Editing a nanobody against a DUF2764 domain-containing protein

The target, from an Omnitrophica bacterium: MDKYYYFVAQLPALEFGQNTYITREYFLSQAQTWLGRRDFSLLLEADINNFSFGETKKALKEYREFEFNLRKGISLLRKPAGHAASEGKTDFLKQVVTQGSPLDIEKRLLEIRWKFIEEKEAGHYFDLEFLILYFLKLQILEVLFTFNKEKGTVVFDKFCEISIGVNI

The starting nanobody: EVQLVESGGGLVQPGGSLRLSCAASGYTSSILAMGWYRQAPGKGREFVAAIISSRFTAYADSVKGRFTISRDNSKNTVYLQMNSLRAEDTAVYYCAAATSRSLLPVYWGQGTQVTVSS

Folding the sequences together gives this model.
């Protein structure tokens, strides 16, 4: 149900790789005024680093499944050398995580998350699920902005490791 | 369902060029990655090149600098421009596509033969 037409109409469009004037704090403060208590509680469960299974909206459940499978795939690619040399099928994820600098790899993994979220936006325009997906995209931009700020200096290694969920 | 149709294979002399095309049809909105694999006689299928998401291109070391993958967004078509071809490039080339869920190739074309021979 499209309960939140007025709130959504005021939100800026988000583009991957472009900074935005809307912060997490501003978005949540506005969401708290528009959403009922239950819907706001559900919105707060949206976290790009959370892949635990539980009761929530379909869009967030699908994102958590996606995130779990992505991390599982990366973990399997880190298995000891020698067993992947003769696999009949290789996945594209291997290419994503083995080529380029560590920073390039992290940005690609964020873009993959972004594309998944865009696919799930289909059919959600002014409802809670749109807002959940919007909030996940805003968190992706937060991480990207942190990367751009750190290009010459590694000050947020621990934060980036936790926020992105990519192991090393 | 997604169907992939390759074209552009053939016989070419060493040092020559070919361009392979892979057209995707059907439920293409779910595709996150498209790319090329090849299989030489008596060998397993090996990665050649891919375009993942909207912008990331990846290449096997053996083809870097000689092959270029590109995408025509309006036609759901991926191209492999193969230059400076060598005898060891002889193989059946398969187009492959993956959805957002696992980046595993789940759709495969029938393959197109590339033969590099004097």
């Amino acid at each position: 149900m499209d309960k939140y037409y007025y709130f959504v109409a005021q939100l800026p469009a988000l583009e991957f790789g472009q900074n935005t004037y809307i912060t997490r704090e501003y978005f949540l403060s506005q969401a708290q005024t528009w959403l009922g208590r239950r819907d706001f509680s559900l919105l707060l469960e949206a976290d790009i680093n959370n892949f635990s299974f539980g009761e929530t909206k379909k869009a967030l459940k699908e994102y958590r499944e996606f995130e779990f499978n992505l991390r599982k795939g990366i973990s399997l690619l880190r298995k000891p050398a020698g067993h992947a040399a003769s696999e009949g099928k290789t996945d594209f994820l291997k290419q994503v995580v083995t080529q380029g600098s560590p920073l390039d790899i992290e940005k690609r993994l964020l873009e993959i998350r972004w594309k998944f979220i865009e696919e799930k936006e289909a059919g959600h325009y002014f409802d809670l699920e749109f807002l959940i997906l919007y909030f996940l995209k805003l968190q992706i931009l937060e991480v990207l902005f942190t990367f751009n700020k750190e290009k010459g200096t590694v000050v947020f290694d621990k934060f980036c490791e936790i926020s992105i969920g990519v192991n090393i | 369902e997604v169907q992939l149709v390759e074209s552009g294979g053939g016989l070419v002399q060493p040092g020559g060029s070919l361009r392979l095309s892979c057209a995707a049809s059907g439920y293409t909105s779910s595709i996150l990655a498209m790319g090329w694999y090849r299989q030489a006689p008596g060998k397993g299928r090996e990665f050649v090149a891919a375009i993942i998401s909207s912008r990331f291109t990846a290449y096997a070391d053996s083809v870097k600098g000689r092959f270029t993958i590109s995408r025509d967004n309006s036609k759901n078509t991926v191209y492999l421009q193969m230059n400076s071809l060598r005898a060891e490039d002889t193989a059946v080339y398969y187009c492959a596509a993956a959805t957002s869920r696992s980046l595993l190739p789940v759709y495969w074309g029938q393959g197109t033969q590339v033969t590099v021979s004097s």

The site is mostly helical. Target F92, L93, V96 and I112 offer hydrophobic surface, flanked by charged R108, E111, K115 and E119 and by a loop carrying K89, T90 and D91. The binder starts with CDR2 near E111, while all three CDRs and framework Y37 and F47 meet F92. Numbering is sequential along each chain rather than by an antibody scheme.

Every structure and effect described here comes from computation, not measurement. Each trial edits the reference, meaning the best binder so far, and is compared with it.

Introduce S54Q/L104F and what you get is no real shift in predicted binding. In CDR2, Q54 gives up the serine's hydrogen bond to target E111. In CDR3, F104 lies against target K89 and T90, where the leucine met D91. Either these contacts matter little or the changes cancel, and the reference stays.

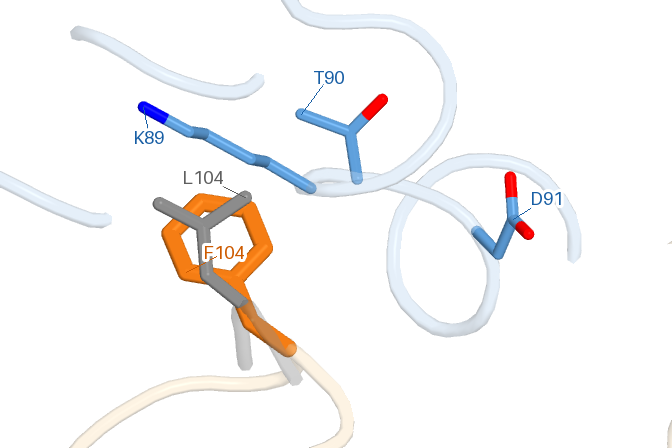
L104F beside target K89, T90 and D91, with the old side chain gray, the new one orange and target residues blue. In every panel, a dashed line is a polar contact in that particular model; the discussion ignores those that don't recur across predictions.

In this model, S30H/F56D appears to leave the binder far worse at binding the target. No reliable complex emerges, so there are no new contacts to read. S30 in CDR1 only grazes target E119, whereas F56 in CDR2 packs against target Q95, Q99 and R108. Replacing that broad ring with a small carboxylate is the likelier cost, though the edits are not separated.

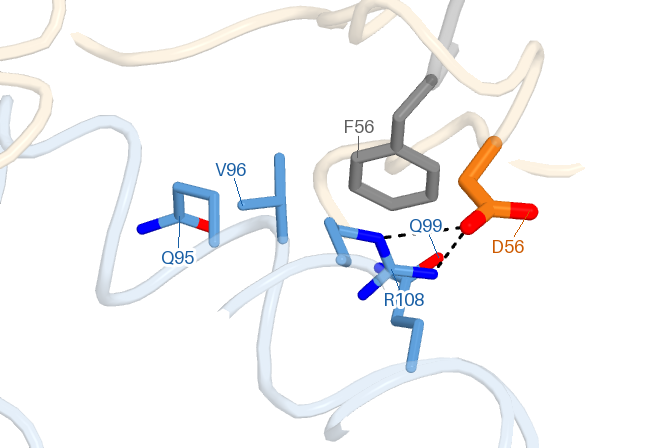
F56D with target Q95, V96, Q99 and R108.

The A33K/R101L variant, modelled with the target, is seemingly a much weaker binder, again without a dependable pose. Removing binder R101 from the vicinity of target K120 ought to relieve repulsion. But A33 in CDR1 sits against target F92, and I suspect a long, charged lysine fits poorly there.

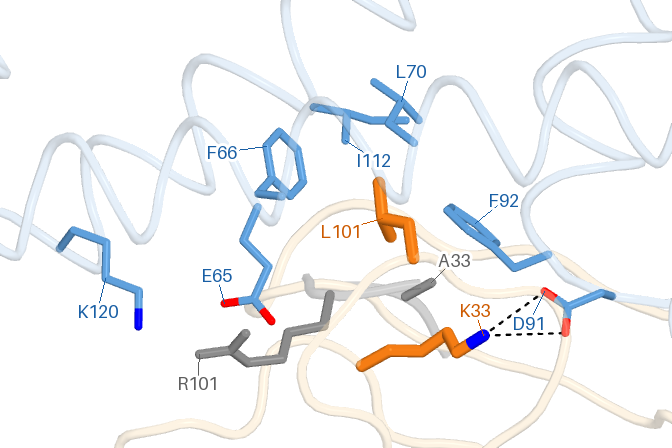
R101L and A33K amid target E65, F66, L70, D91, F92, I112 and K120.

Grafting M34E/S53V/A58L/S102F onto the reference improves its predicted grip. In CDR2, V53 trades a hydrogen bond to target E111 for packing on I112 and K115, and L58 reaches beyond target Q95 to V96 and Q99. In CDR3, F102 lies along target N69, K72 and G73, where serine had no lasting contact. E34 in CDR1, like the methionine, hardly meets target F92. Added nonpolar contact plausibly explains the gain, though no single edit can claim it. This becomes the reference.

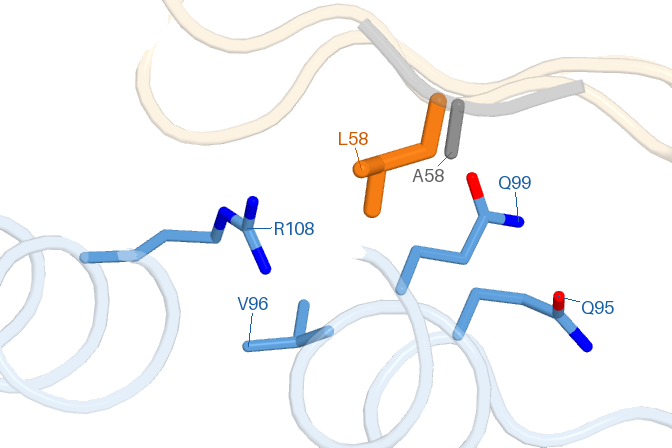
A58L against target Q95, V96, Q99 and R108.

Introduce E34K/F56R/R101F/P105H and what you get is a steep decline in predicted binding, with no trustworthy pose. Binder F56 had rested on target R108 and E111, and an arginine there could be repelled by R108. The variant also reverses the charge at binder 34, removes the charge at 101 and replaces a proline that packed on target F92, so the cause stays open.

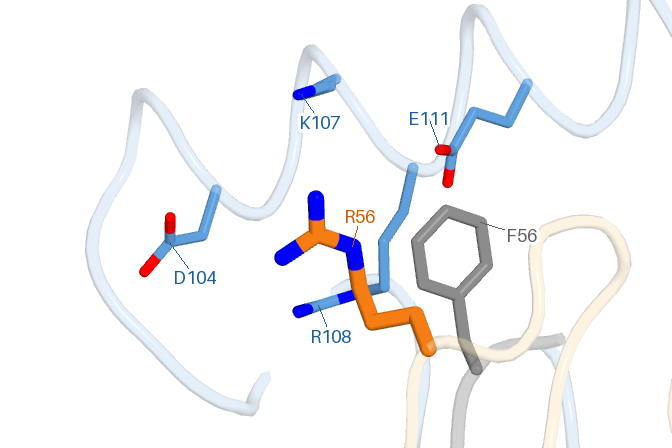
F56R near target D104, K107, R108 and E111.

In this model, L103I/L104K appears to leave the binder no better or worse at binding. In CDR3, I103 keeps the leucine's contact with target L93 and adds packing and a backbone hydrogen bond with F92, while binder F102 loses target N69. K104 only brushes target D91, and its predecessor had no steady partner, so this position seems tolerant. Neither edit is kept.

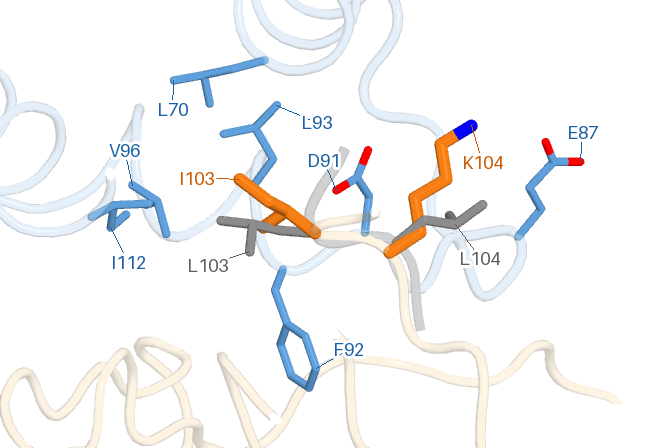
L103I and L104K with target L70, E87, D91, F92, L93, V96 and I112.

The Y59H/F102Y variant, modelled in complex, is seemingly no different as a binder. Position 59 in CDR2 bonds to target Q99 through its backbone, which histidine does equally well. Y102 gains a hydrogen bond to target N69 but no longer packs on K72 and G73, apparently an even trade. The reference stands.

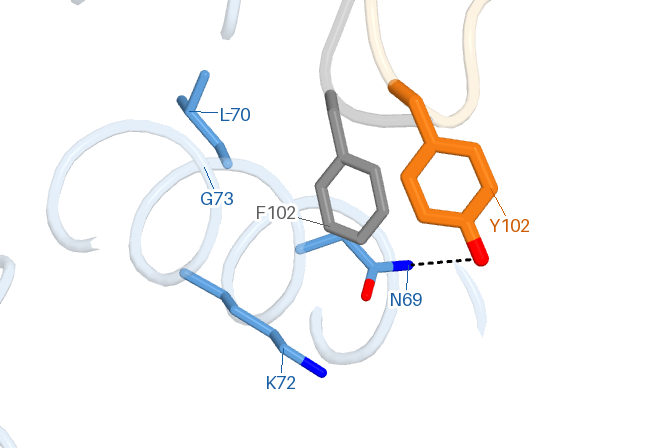
F102Y beside target N69, L70, K72 and G73.

Grafting A98E/V106S onto the reference tightens its predicted hold, and the pose shifts. Both edits are in CDR3. E98 keeps the alanine's contact with target F92 and adds a salt bridge to K89 and a hydrogen bond to T90. Where valine had no steady contact, S106 hydrogen-bonds to target T90 and the backbone of G88. Polar side chains seem to suit this loop and its available backbone groups. Binder S30 also gains a hydrogen bond to target E119. Both edits enter the reference.

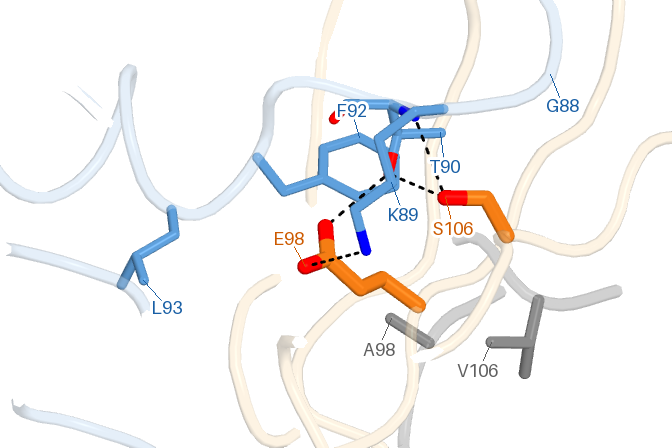
A98E and V106S with target G88, K89, T90, F92 and L93.

Introduce G35R/R55Q/Y59T/S100A and what you get is a large drop in predicted binding, in an altered pose. Q55 loses the arginine's salt bridges to target E111 and E118, T59 loses the backbone bond to target Q99, and A100 meets target F116 instead of F66. R35 puts bulk beside target F92 where glycine had none, yet makes only glancing contact. Crowding and lost charge pairing could both contribute.

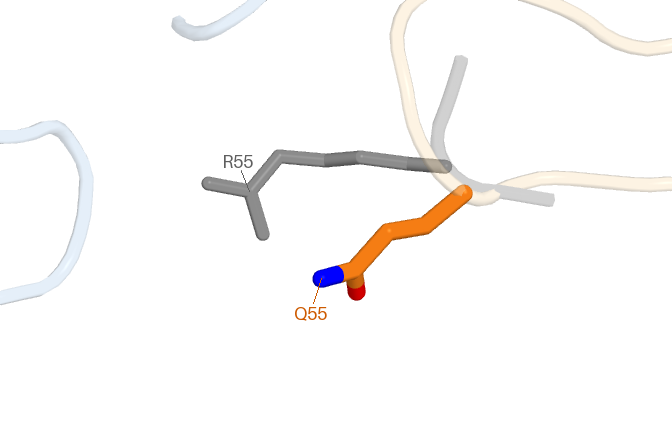
R55Q, with the old binder laid onto the new pose and no target residue near enough to draw.

In this model, L58Y/R101Q appears to leave the binder worse at binding. Y58 retains packing on target Q95, V96 and Q99 and hydrogen-bonds to R108, but neighbouring binder Y59 loses its backbone bond to Q99. Position 101 barely reaches target N69 with either residue. The larger ring may displace CDR2, or the arginine's charge may matter at a distance; the contacts do not settle it.

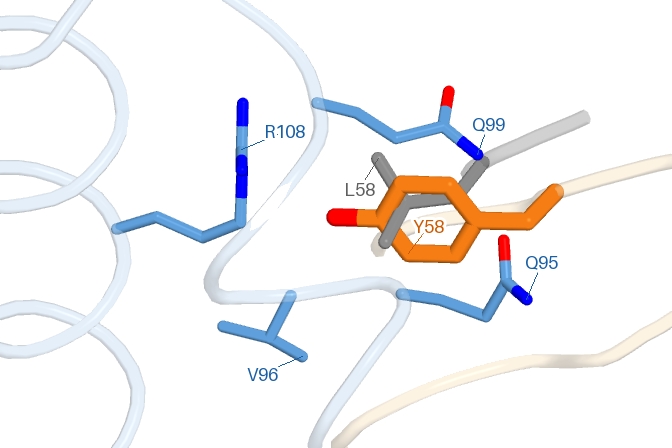
L58Y against target Q95, V96, Q99 and R108.

The I31N/E34L/F102K/L103Y variant, modelled with the target, is seemingly a far weaker binder. In the reference, binder F102 nestles among target F66, N69, L70 and L93, and L103 packs on target K72 and L76. K102 exchanges its packing for a salt bridge to target E65, and Y103 makes only faint contacts. The CDR1 positions hardly engage the target before or after, so lost hydrophobic packing in CDR3 is the most visible explanation.

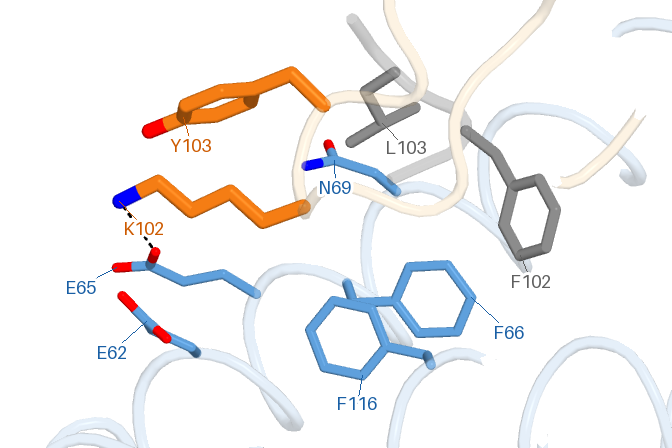
F102K and L103Y with target E62, E65, F66, N69 and F116, the old binder laid onto the new pose.

Grafting A50I/I52W/F102Y/L104Q onto the reference greatly loosens its predicted grip and leaves no convincing pose. In CDR2, A50 had packed on target F92, and I52 on target V96 and I112, so enlarging both may overfill the interface. Tyrosine at 102 was tolerated earlier, but before the pose shifted. L104 had bonded to target K89 through its backbone, which glutamine could in principle also do.

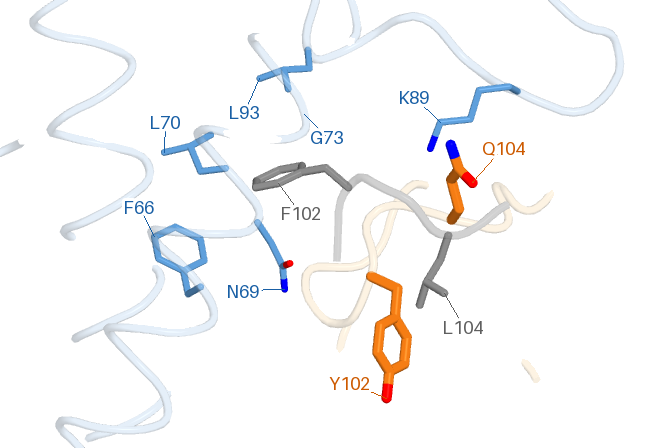
F102Y and L104Q laid onto the earlier design's pose, with target F66, N69, L70, G73, K89 and L93.

Introduce E34G/R55W and what you get is a sharp fall in predicted binding. W55 packs on target E111 and K115 but cannot replace the arginine's salt bridges to E111 and E118, echoing the loss with glutamine. Position 34 remains marginal to target F92, although a glycine could loosen the binder's own structure.

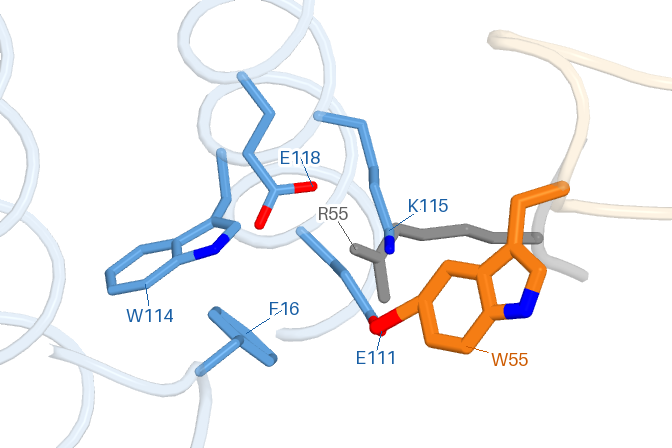
R55W among target F16, E111, W114, K115 and E118.

In this model, A50L/F56M appears to leave binding about where it was. L50 adds target Q95 to its contact with F92, while binder Y37 and F47 lose F92. M56 keeps the ring's packing on target R108 and E111 but not I112. Position 50 can evidently take some bulk, and 56 need not be aromatic, but the reference is unchanged.

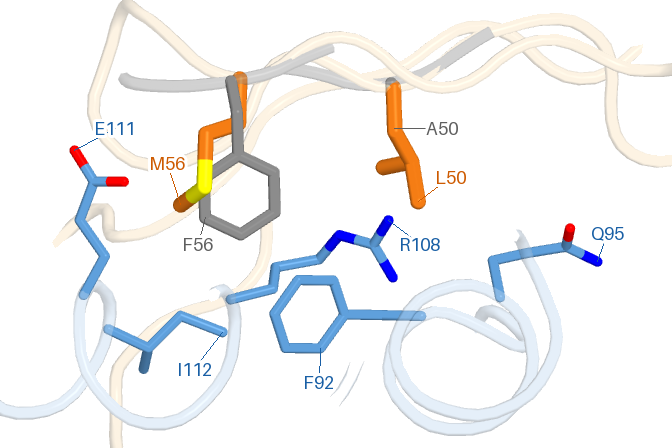
F56M and A50L with target F92, Q95, R108, E111 and I112.

The L32F/P105G variant, modelled in complex, is seemingly a stronger binder. F32 in CDR1 keeps the leucine's contacts with target L93 and I112 and extends to F66, probably filling this hydrophobic patch better. G105 has no steady contact where proline only skimmed target G88, though it may let CDR3 relax. The gain comes despite binder E98 losing its salt bridge to target K89. Both edits join the reference.

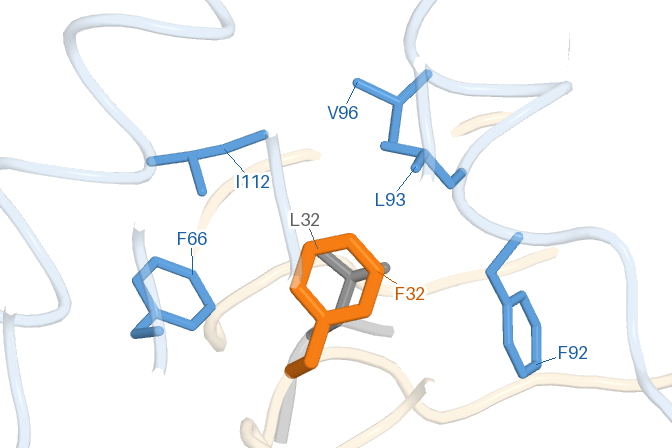
L32F among target F66, F92, L93, V96 and I112.

Grafting F32I/E98F onto the reference severely weakens its predicted hold. The shorter, branched I32 loses the packing on target F66, L93 and I112. F98 still meets target F92 but cannot hydrogen-bond to T90, and binder S106 loses a bond to T90 too. Hydrophobicity alone seems insufficient, with reach wanted at 32 and polarity at 98, though the two losses cannot be weighed separately.

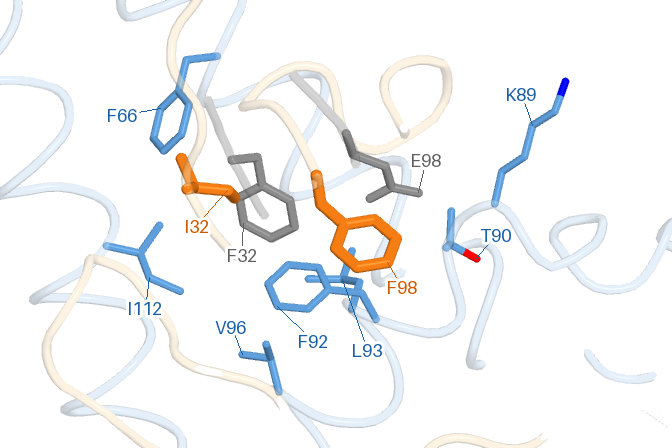
F32I and E98F with target F66, K89, T90, F92, L93, V96 and I112.

Introduce G35A/F56L and what you get is a large decline in predicted binding. A35 now presses on target F92, which glycine scarcely reached, and binder F47 and A50 lose that ring. L56 keeps target E111 and I112 but loses R108. Since methionine was tolerated at 56, I suspect the added methyl at 35, but leucine's shape may also be at fault.

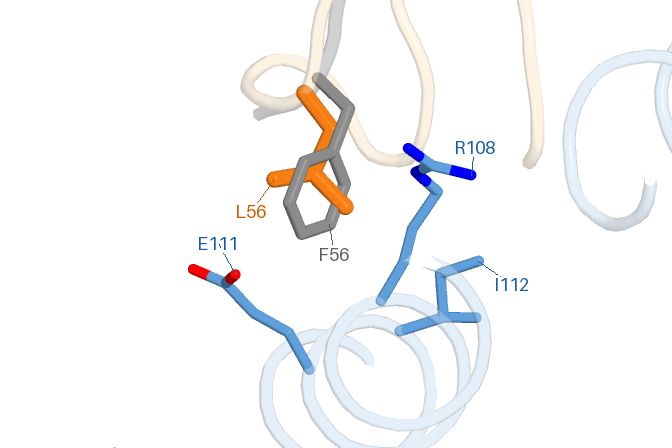
F56L beside target R108, E111 and I112.

The best design overall carries L32F/M34E/S53V/A58L/A98E/S102F/P105G/V106S. It is predicted to bind far better than the start, and its interface is modelled with confidence.

Its sequence: EVQLVESGGGLVQPGGSLRLSCAASGYTSSIFAEGWYRQAPGKGREFVAAIIVSRFTLYADSVKGRFTISRDNSKNTVYLQMNSLRAEDTAVYYCAAETSRFLLGSYWGQGTQVTVSS

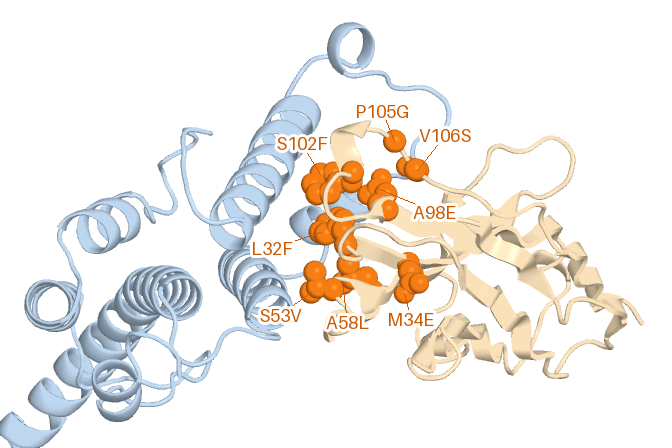
The final complex, with the target pale blue, the binder pale orange and side chains that differ from the start as orange spheres.

The predictions favor a binder that encloses target F92 with framework Y37 and F47 and small A33 and A50, leaving room at G35. Around that centre they favor hydrophobic side chains: F32 against target F66, L93 and I112; I52, V53 and L58 across target V96 and I112; and F102 and L103 along the helix bearing target N69. Position 56 suits phenylalanine, or perhaps methionine, against target R108 and E111.

At the edges they favor polar partners: E98 and S106 for target T90, S30 for target E119, R55 for target E111, and R101, which ends up paired with target E65. Every variant replacing binder R55, R101 or E34 fares worse, although always alongside other edits, and contacts do not explain a role for E34. With the same caution, the predictions argue against charge at binder 33, 56 or 102, any side chain at 35, tryptophan at 52, and trading away established packing for a lone polar contact.